Q: What is the target, and where is the site?

A: It is a PhnB-like domain-containing protein from Paracoccaceae, possibly just one domain of it. The site spans several strands, neighbouring loops and a little helix. Every structure and binding effect described here is computed, not measured.

Q: These are the sequences.

Target: MNFTPYLTFNNNCAEAMAFYANVFGGEVTAMQTFGKSALAVNLPAEMHDLVMHASLRIGDQVIMASDDPSGNYTPPRGIQVQTGLPDFTTAQRVFDALAMGGEVKMPFEATPVTSGFGMVRDRFGIPWMVNCDAPI

Starting binder: SEEGAELFAQVTELVKNLGEYAIRQFKKKGKNKEGLKEFKKQLKEVFDKLAKLASEGKDDDLEEVKAVKEEFEKVFNDGMEKVNQ

In silico complex, binder last:
């Protein structure tokens, strides 16, 4: 049993997936736009480049994603995606990448209970917790 | 299958988001109230089929999920063609 995040974006899903693939060392394994679907004929041209579905594989894990064409997009609230990295230098680099153009909620630093921890909402609106998994 | 389970999640989100989009188009144009009622009924039937697949443990069955996806595509396209009627 595993848990698979499904993330929804405001017109920037393709950019976000490429960004996360680079940050986490993963691969975008599926990407289909509305323009290349059976639905395209009944959608305005400005929606054709939006992502209907995407999958990102990082090791043995998957993140699924899409853009929200409904007109009612709201950023995720009350959740965070937690990621643990093996050492302080790696965790710091991941945190700094996610923080670029985003909003830092808690700066990345060691605490009494972890070798490194920070919280950030990235420029795509996704809230993250980044932890250094190395022992104290 | 893992492929079937991924498609199920994708179809469920697709049905939700494009269902909302279509309803918004019907209301924005405001010309076809009977078409909107018919579309909402058909949309509910698609959601009910997805829920039935999940309740029966078939939500990872690729062919069953594909069949529901194709039904939604027809419902959506037929509905959108009626928005201005």
């Amino acid at each position: 049993m595993n848990f698979t995040p499904y993330l929804t974006f405001n017109n920037n899903c393709a950019e976000a997936m490429a960004f996360y693939a680079n940050v986490f060392g993963g691969e975008v394994t599926a990407m289909q736009t509305f323009g290349k679907s059976a639905l395209a004929v009944n959608l305005p041209a400005e929606m054709h480049d939006l992502v209907m579905h995407a999958s990102l594989r990082i090791g043995d894990q998957v993140i699924m994603a899409s853009d929200d064409p409904s007109g009612n997009y709201t950023p995720p609230r009350g959740i965070q995606v937690q990621t643990g990295l093996p050492d302080f230098t790696t965790a710091q680099r991941v945190f700094d990448a996610l923080a670029m153009g985003g909003e830092v909620k808690m700066p990345f630093e060691a605490t009494p209970v972890t070798s490194g921890f920070g919280m950030v909402r990235d420029r795509f609106g996704i809230p993250w917790m980044v932890n250094c998994d190395a022992p104290i | 299958s893992e492929e079937g389970a991924e498609l199920f999640a994708q179809v469920t989100e697709l049905v939700k988001n494009l269902g909302e989009y279509a309803i918004r188009q019907f209301k924005k144009k405001g010309k076809n109230k009977e078409g909107l009622k018919e579309f909402k009924k058909q949309l509910k039937e698609v959601f009910d089929k997805l829920a039935k697949l999940a309740s029966e443990g078939k939500d990872d069955d690729l062919e069953e999920v594909k069949a529901v996806k194709e039904e939604f595509e027809k419902v959506f396209n037929d509905g959108m063609e009626k928005v201005n009627q």

How do they meet?

A: The 85-residue minibinder uses helices 1 and 3. Each round mutates the working design, meaning the best binder so far.

Q: After Leu18 to Asp, Asn77 to Trp and Met80 to Thr, does binding go down?

A: Yes, predicted binding falls sharply, and no reliable pose emerges. Leu18 normally nestles against target Phe34, Leu39 and Pro69, where a charge is probably costly. Trp77 also cannot reproduce Asn77's hydrogen bonds to target Ala38 and Asn42, beside Met80's contact. The blame cannot be divided.

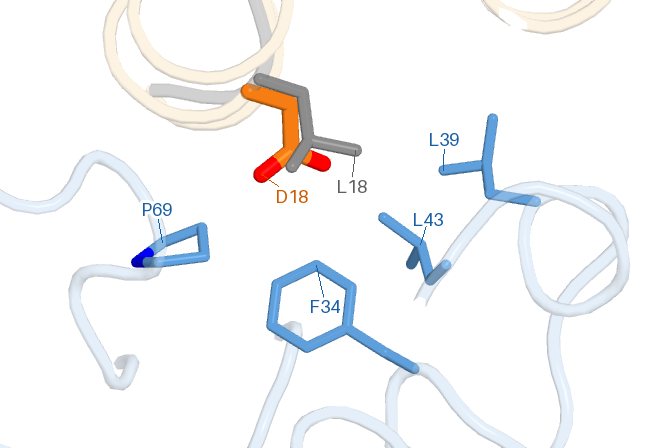
Leu18 to Asp, laid onto the earlier pose near target Phe34, Leu39 and Pro69, with the old side chain gray, the new orange and target residues blue. The close-ups each come from a single predicted structure, whose polar contacts are dashed; the text goes by what most predictions agree on, which may be fewer bonds.

Q: What is the impact of Glu13 to Lys, Asn17 to Lys and Lys69 to Ser?

A: Predicted binding is essentially unaffected. Lys13 adds a hydrogen bond to target Thr8, and Lys17 a salt bridge to target Asp68, while binder position 69 hardly participates. Some nonpolar contacts disappear elsewhere, perhaps offsetting these gains. The mutations are dropped.

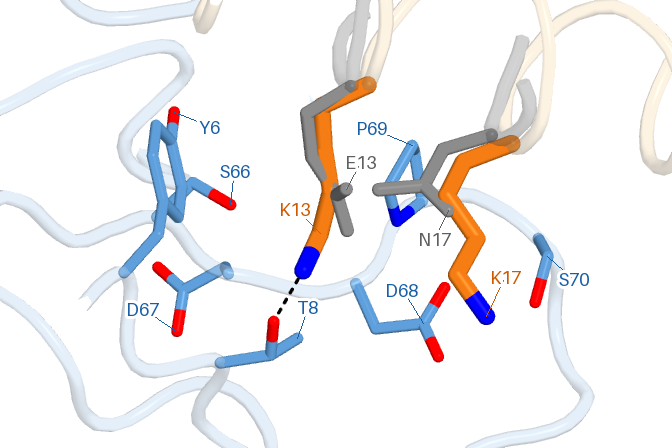
Glu13 to Lys and Asn17 to Lys near target Tyr6, Thr8 and Asp68.

Q: Glu2 to Leu, Gln10 to Asn and Glu73 to Tyr would impair recognition. True?

A: Not true; predicted recognition stays steady. Leu2 gives up a salt bridge to target Arg57, Asn10 gains a hydrogen bond to target His53, and Tyr73 keeps touching target Ala38 and Leu39. The salt bridge seems dispensable here, but nothing is adopted.

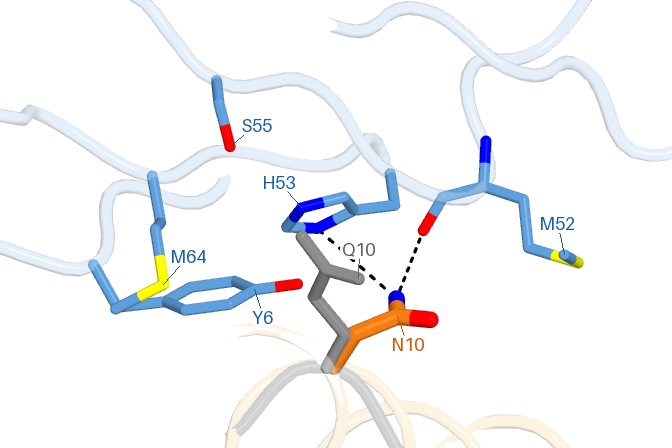
Gln10 to Asn near target Met52, His53 and Ser55.

Q: Does Ala9 to Ser with Leu18 to Tyr and Tyr21 to Gln outperform the working design?

A: No, it is predicted to underperform badly, with no trustworthy pose. All three original residues make nonpolar contacts: Ala9 with target Met64, Leu18 with the target's Phe34 patch, and Tyr21 with target Leu43 and Met47. Added polarity, or bulk at 18, could be responsible.

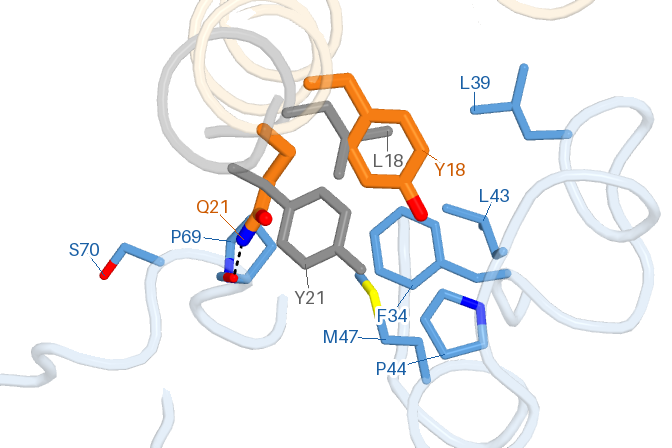
Leu18 to Tyr and Tyr21 to Gln near target Phe34, Leu39, Leu43 and Met47.

Q: Can I use Glu13 to Asp, Arg24 to Phe and Glu81 to Ile without losing binding?

A: No, predicted binding drops. Asp13 gains a hydrogen bond to target Ser66, but Phe24 loses arginine's bonds to target Asn72 and the Ser70 backbone. Position 81 only grazes the target either way. No single cause is isolated.

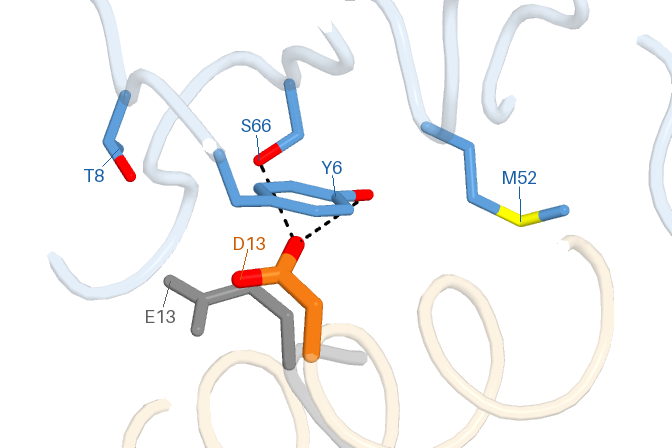
Glu13 to Asp near target Tyr6, Thr8 and Ser66.

Q: After Asn17 to Met, does binding go down?

A: No, it stays level in the prediction. Methionine retains the contact with target Pro69 and also reaches Asp68, apparently too little to matter. Asn17 stays.

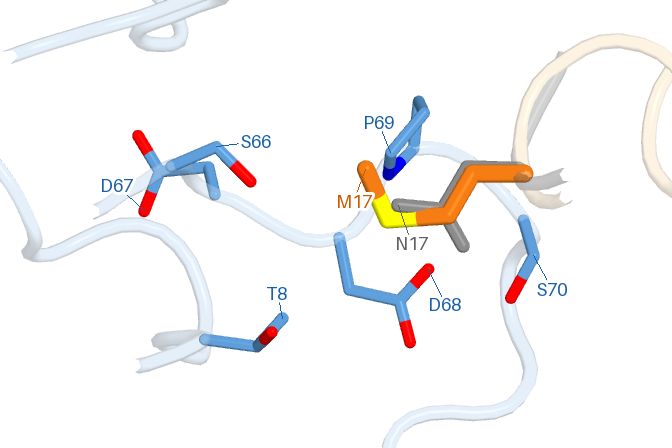
Asn17 to Met near target Asp68 and Pro69.

Q: How do Glu13 to Ala, Arg24 to Phe and Phe76 to Val affect binding strength?

A: Computed strength barely changes, so the starting binder remains the working design. Ala13 still touches target Tyr6, Phe24 again forfeits the hydrogen bonds, and the smaller Val76 keeps target Leu39 but loses Leu43. Losing Arg24 is therefore tolerable in this combination, perhaps because removing the charge at 13 compensates.

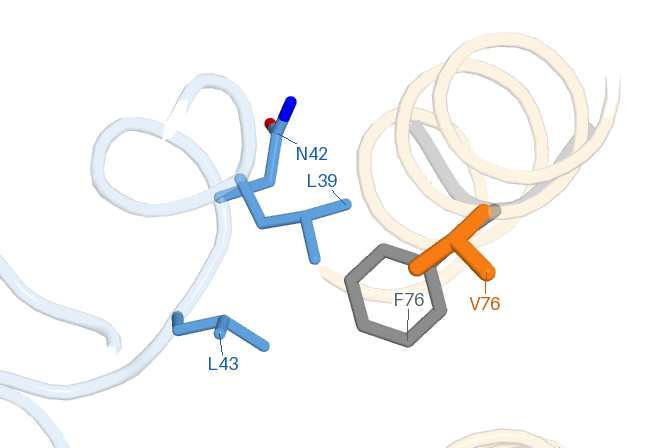
Phe76 to Val near target Leu39, Asn42 and Leu43.

Q: Tyr21 to Gln alone would impair recognition. True?

A: True, predicted recognition is severely impaired. The tyrosine ring lies against target Leu43 and Met47, whereas glutamine only brushes Met47 and Pro69. This greasy patch seems to need a broad side chain, and this mutation could by itself account for round 4's outcome.

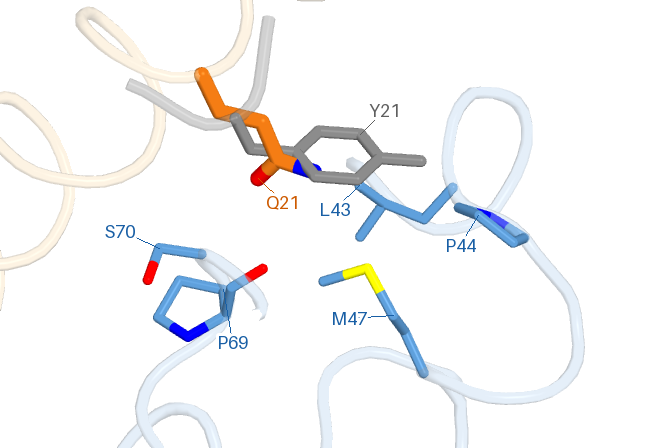
Tyr21 to Gln near target Leu43, Met47 and Pro69.

Q: Does Glu13 to Met outperform the working design?

A: Yes, it is predicted to outperform, and it becomes the working design. Both side chains touch target Tyr6, but methionine probably suits the aromatic ring better, offering a long nonpolar surface without a charge. Binder Gln10 also gains a hydrogen bond to target His53.

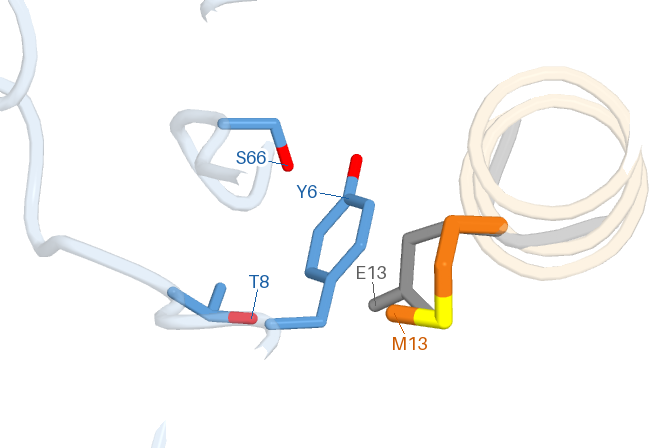
Glu13 to Met near target Tyr6, Thr8 and Ser66.

Q: Can I add Gln10 to Met, Asn17 to Phe and Glu64 to Lys without losing binding?

A: Yes, predicted binding improves, and all three join Met13 in the working design. Met10 trades hydrogen bonds to target His53 and Ser55 for a contact with Met52, while still touching His53. Phe17 covers target Thr8 and Asp68 as well as Pro69. Binder position 64 makes no lasting contact before or after. Broader nonpolar coverage is a plausible reason, though the credit belongs to the set.

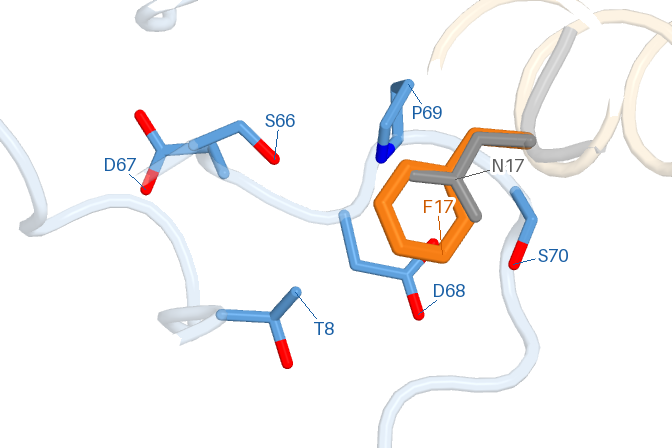
Asn17 to Phe near target Thr8, Asp68 and Pro69.

Q: After binder Glu6 to Tyr, does binding go down?

A: Yes, steeply, according to the prediction. In the working design, Glu6 hydrogen-bonds to target His53 and Ser55. Tyrosine loses both bonds and rests on target Val62 and Met64 instead, which apparently cannot replace that polar pairing.

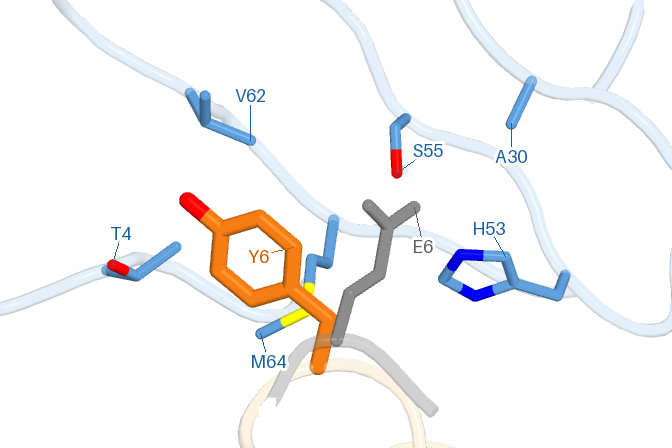
Glu6 to Tyr near target His53, Ser55, Val62 and Met64.

Q: What is the impact of Phe17 to Met, Tyr21 to Met and Arg24 to Gln?

A: Predicted binding strength decreases greatly. Met17 keeps only target Pro69, Met21 keeps only target Met47, and Gln24 lets go of the target's Ser70 to Asn72 loop. The flexible replacements cover less than the rings, but the three losses cannot be weighed separately.

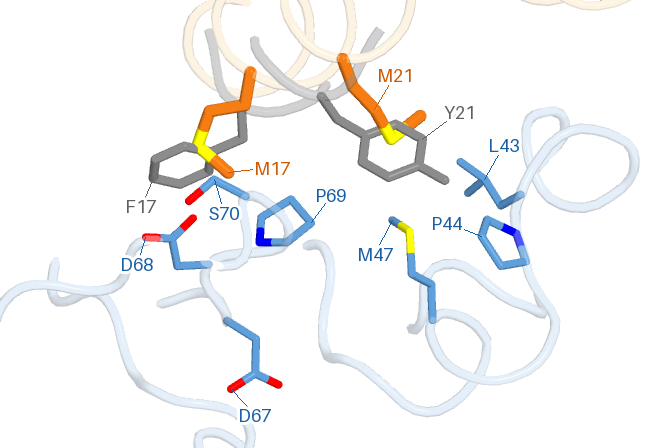
Phe17 to Met and Tyr21 to Met near target Leu43, Met47, Asp68 and Pro69.

Q: Leu14 to Ile, Glu20 to Asn and Arg24 to Ser would impair recognition. True?

A: True, the predicted impairment is large. Leu14 reaches target Phe34, Leu39 and Met52, while isoleucine, branching nearer the backbone, touches only Met52. The shorter Asn20 and Ser24 both lose hydrogen bonds to target Asn72, and Ser24 also releases the adjoining backbone. Reach seems to be the shared problem.

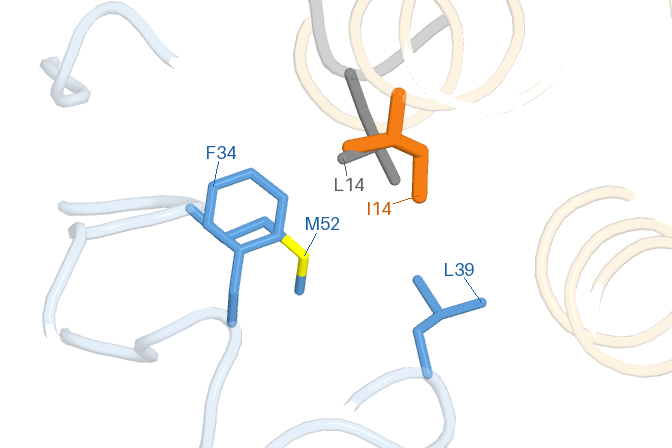
Leu14 to Ile near target Phe34, Leu39 and Met52.

Q: Does Phe17 to Tyr outperform the working design?

A: No, it is predicted to underperform. Tyrosine keeps the ring's contacts and adds a hydrogen bond to target Thr8, but binder Glu20 loses target Asn72 and Arg24 loses target Gly71. Accommodating the hydroxyl may cost more than its bond returns.

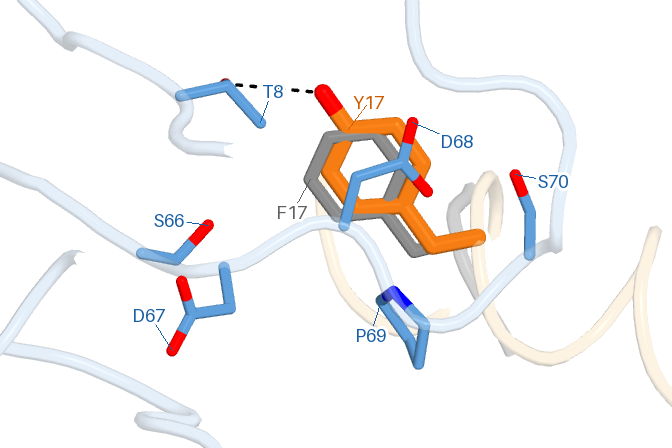
Phe17 to Tyr near target Thr8, Asp68 and Pro69.

Q: Can I use Leu14 to Ile, Arg24 to Lys and Asn77 to Leu without losing binding?

A: No, binding is expected to drop. Ile14 again misses target Phe34 and Leu39. Lys24 holds target Gly71 and Asn72 but not Ser70. Leu77 touches target Asn42, yet cannot hydrogen-bond to it or to the Ala38 backbone. Any of these could contribute.

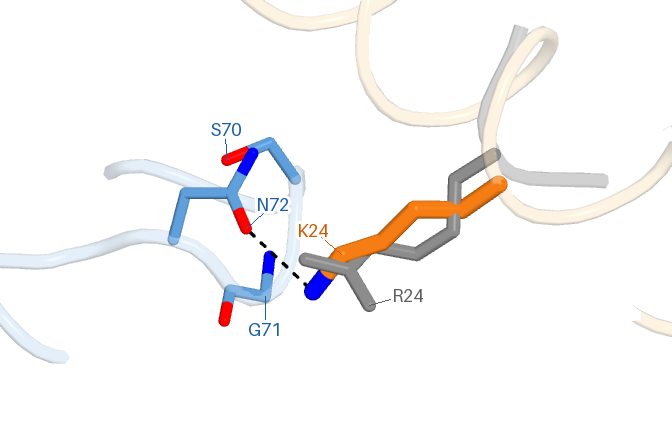
Arg24 to Lys near target Ser70, Gly71 and Asn72.

Q: After binder Gln42 to Glu, Asp59 to Glu and Ala67 to Glu, does binding go down?

A: Yes, predicted binding goes down. These positions in helix 2, a loop and helix 3 have no stable target contact before or after. Binder Glu20 and Arg24 lose some hold on the target loop, but the contacts do not explain why.

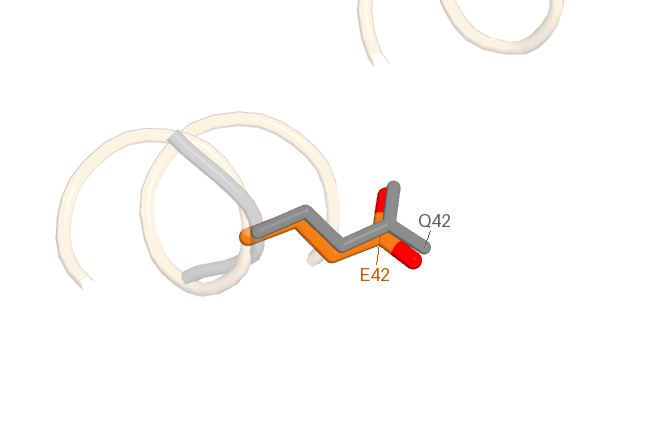
Binder Gln42 to Glu, with no target residue close enough to draw.

Q: How does binder Glu6 to Phe affect binding strength?

A: Predicted strength decreases sharply. Phenylalanine touches target Tyr6, His53 and Met64 but cannot hydrogen-bond to His53 or Ser55. With the tyrosine result, this suggests the position needs its polar pairing more than an aromatic surface.

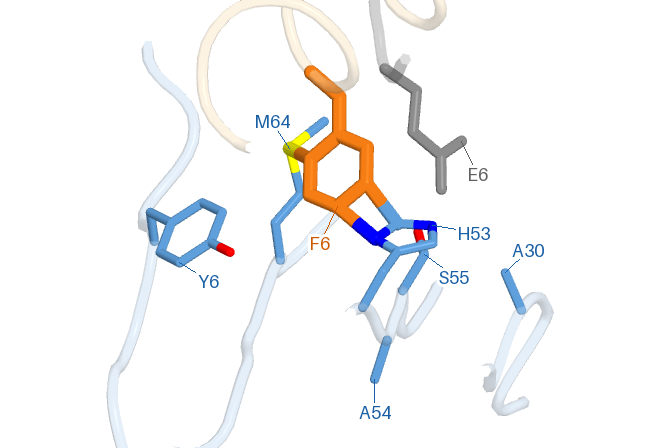
Glu6 to Phe near target Tyr6, His53, Ser55 and Met64.

Q: Which design is best overall?

A: The working design from round 10, carrying Gln10 to Met, Glu13 to Met, Asn17 to Phe and Glu64 to Lys. Its predicted binding is far better than the starting binder's, and its interface is modelled with confidence.

Final binder: SEEGAELFAMVTMLVKFLGEYAIRQFKKKGKNKEGLKEFKKQLKEVFDKLAKLASEGKDDDLEKVKAVKEEFEKVFNDGMEKVNQ

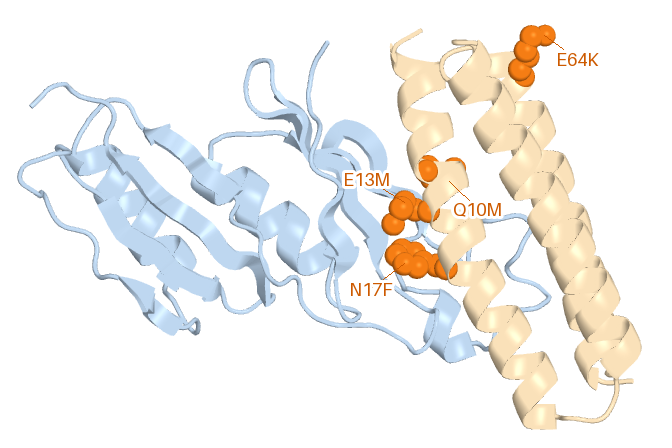
The final complex, with the target pale blue, the binder pale orange and side chains that differ from the start as orange spheres.

Q: What does this target want from a binder?

A: The predictions favor a nonpolar stripe along helix 1, with polar contacts at both ends. Single mutations give the clearest support for Glu6 against target His53 and Ser55, Met13 against target Tyr6, Tyr21 against target Leu43 and Met47, and Phe rather than Tyr at 17, over target Thr8, Asp68 and Pro69.

Combined mutations more tentatively favor Met10 near target Met52, Leu14 and Leu18 against target Phe34 and Leu39, and long polar side chains at 20 and 24 for the target's Ser70 to Asn72 loop. On helix 3, they favor keeping Asn77's hydrogen bonds to target Ala38 and Asn42.

The predictions argue against aromatics at 6, glutamine at 21 and, less certainly, isoleucine at 14 or charge and bulk at 18. An extra hydrogen bond does not guarantee better predicted binding, and mutations away from the interface can still lower it.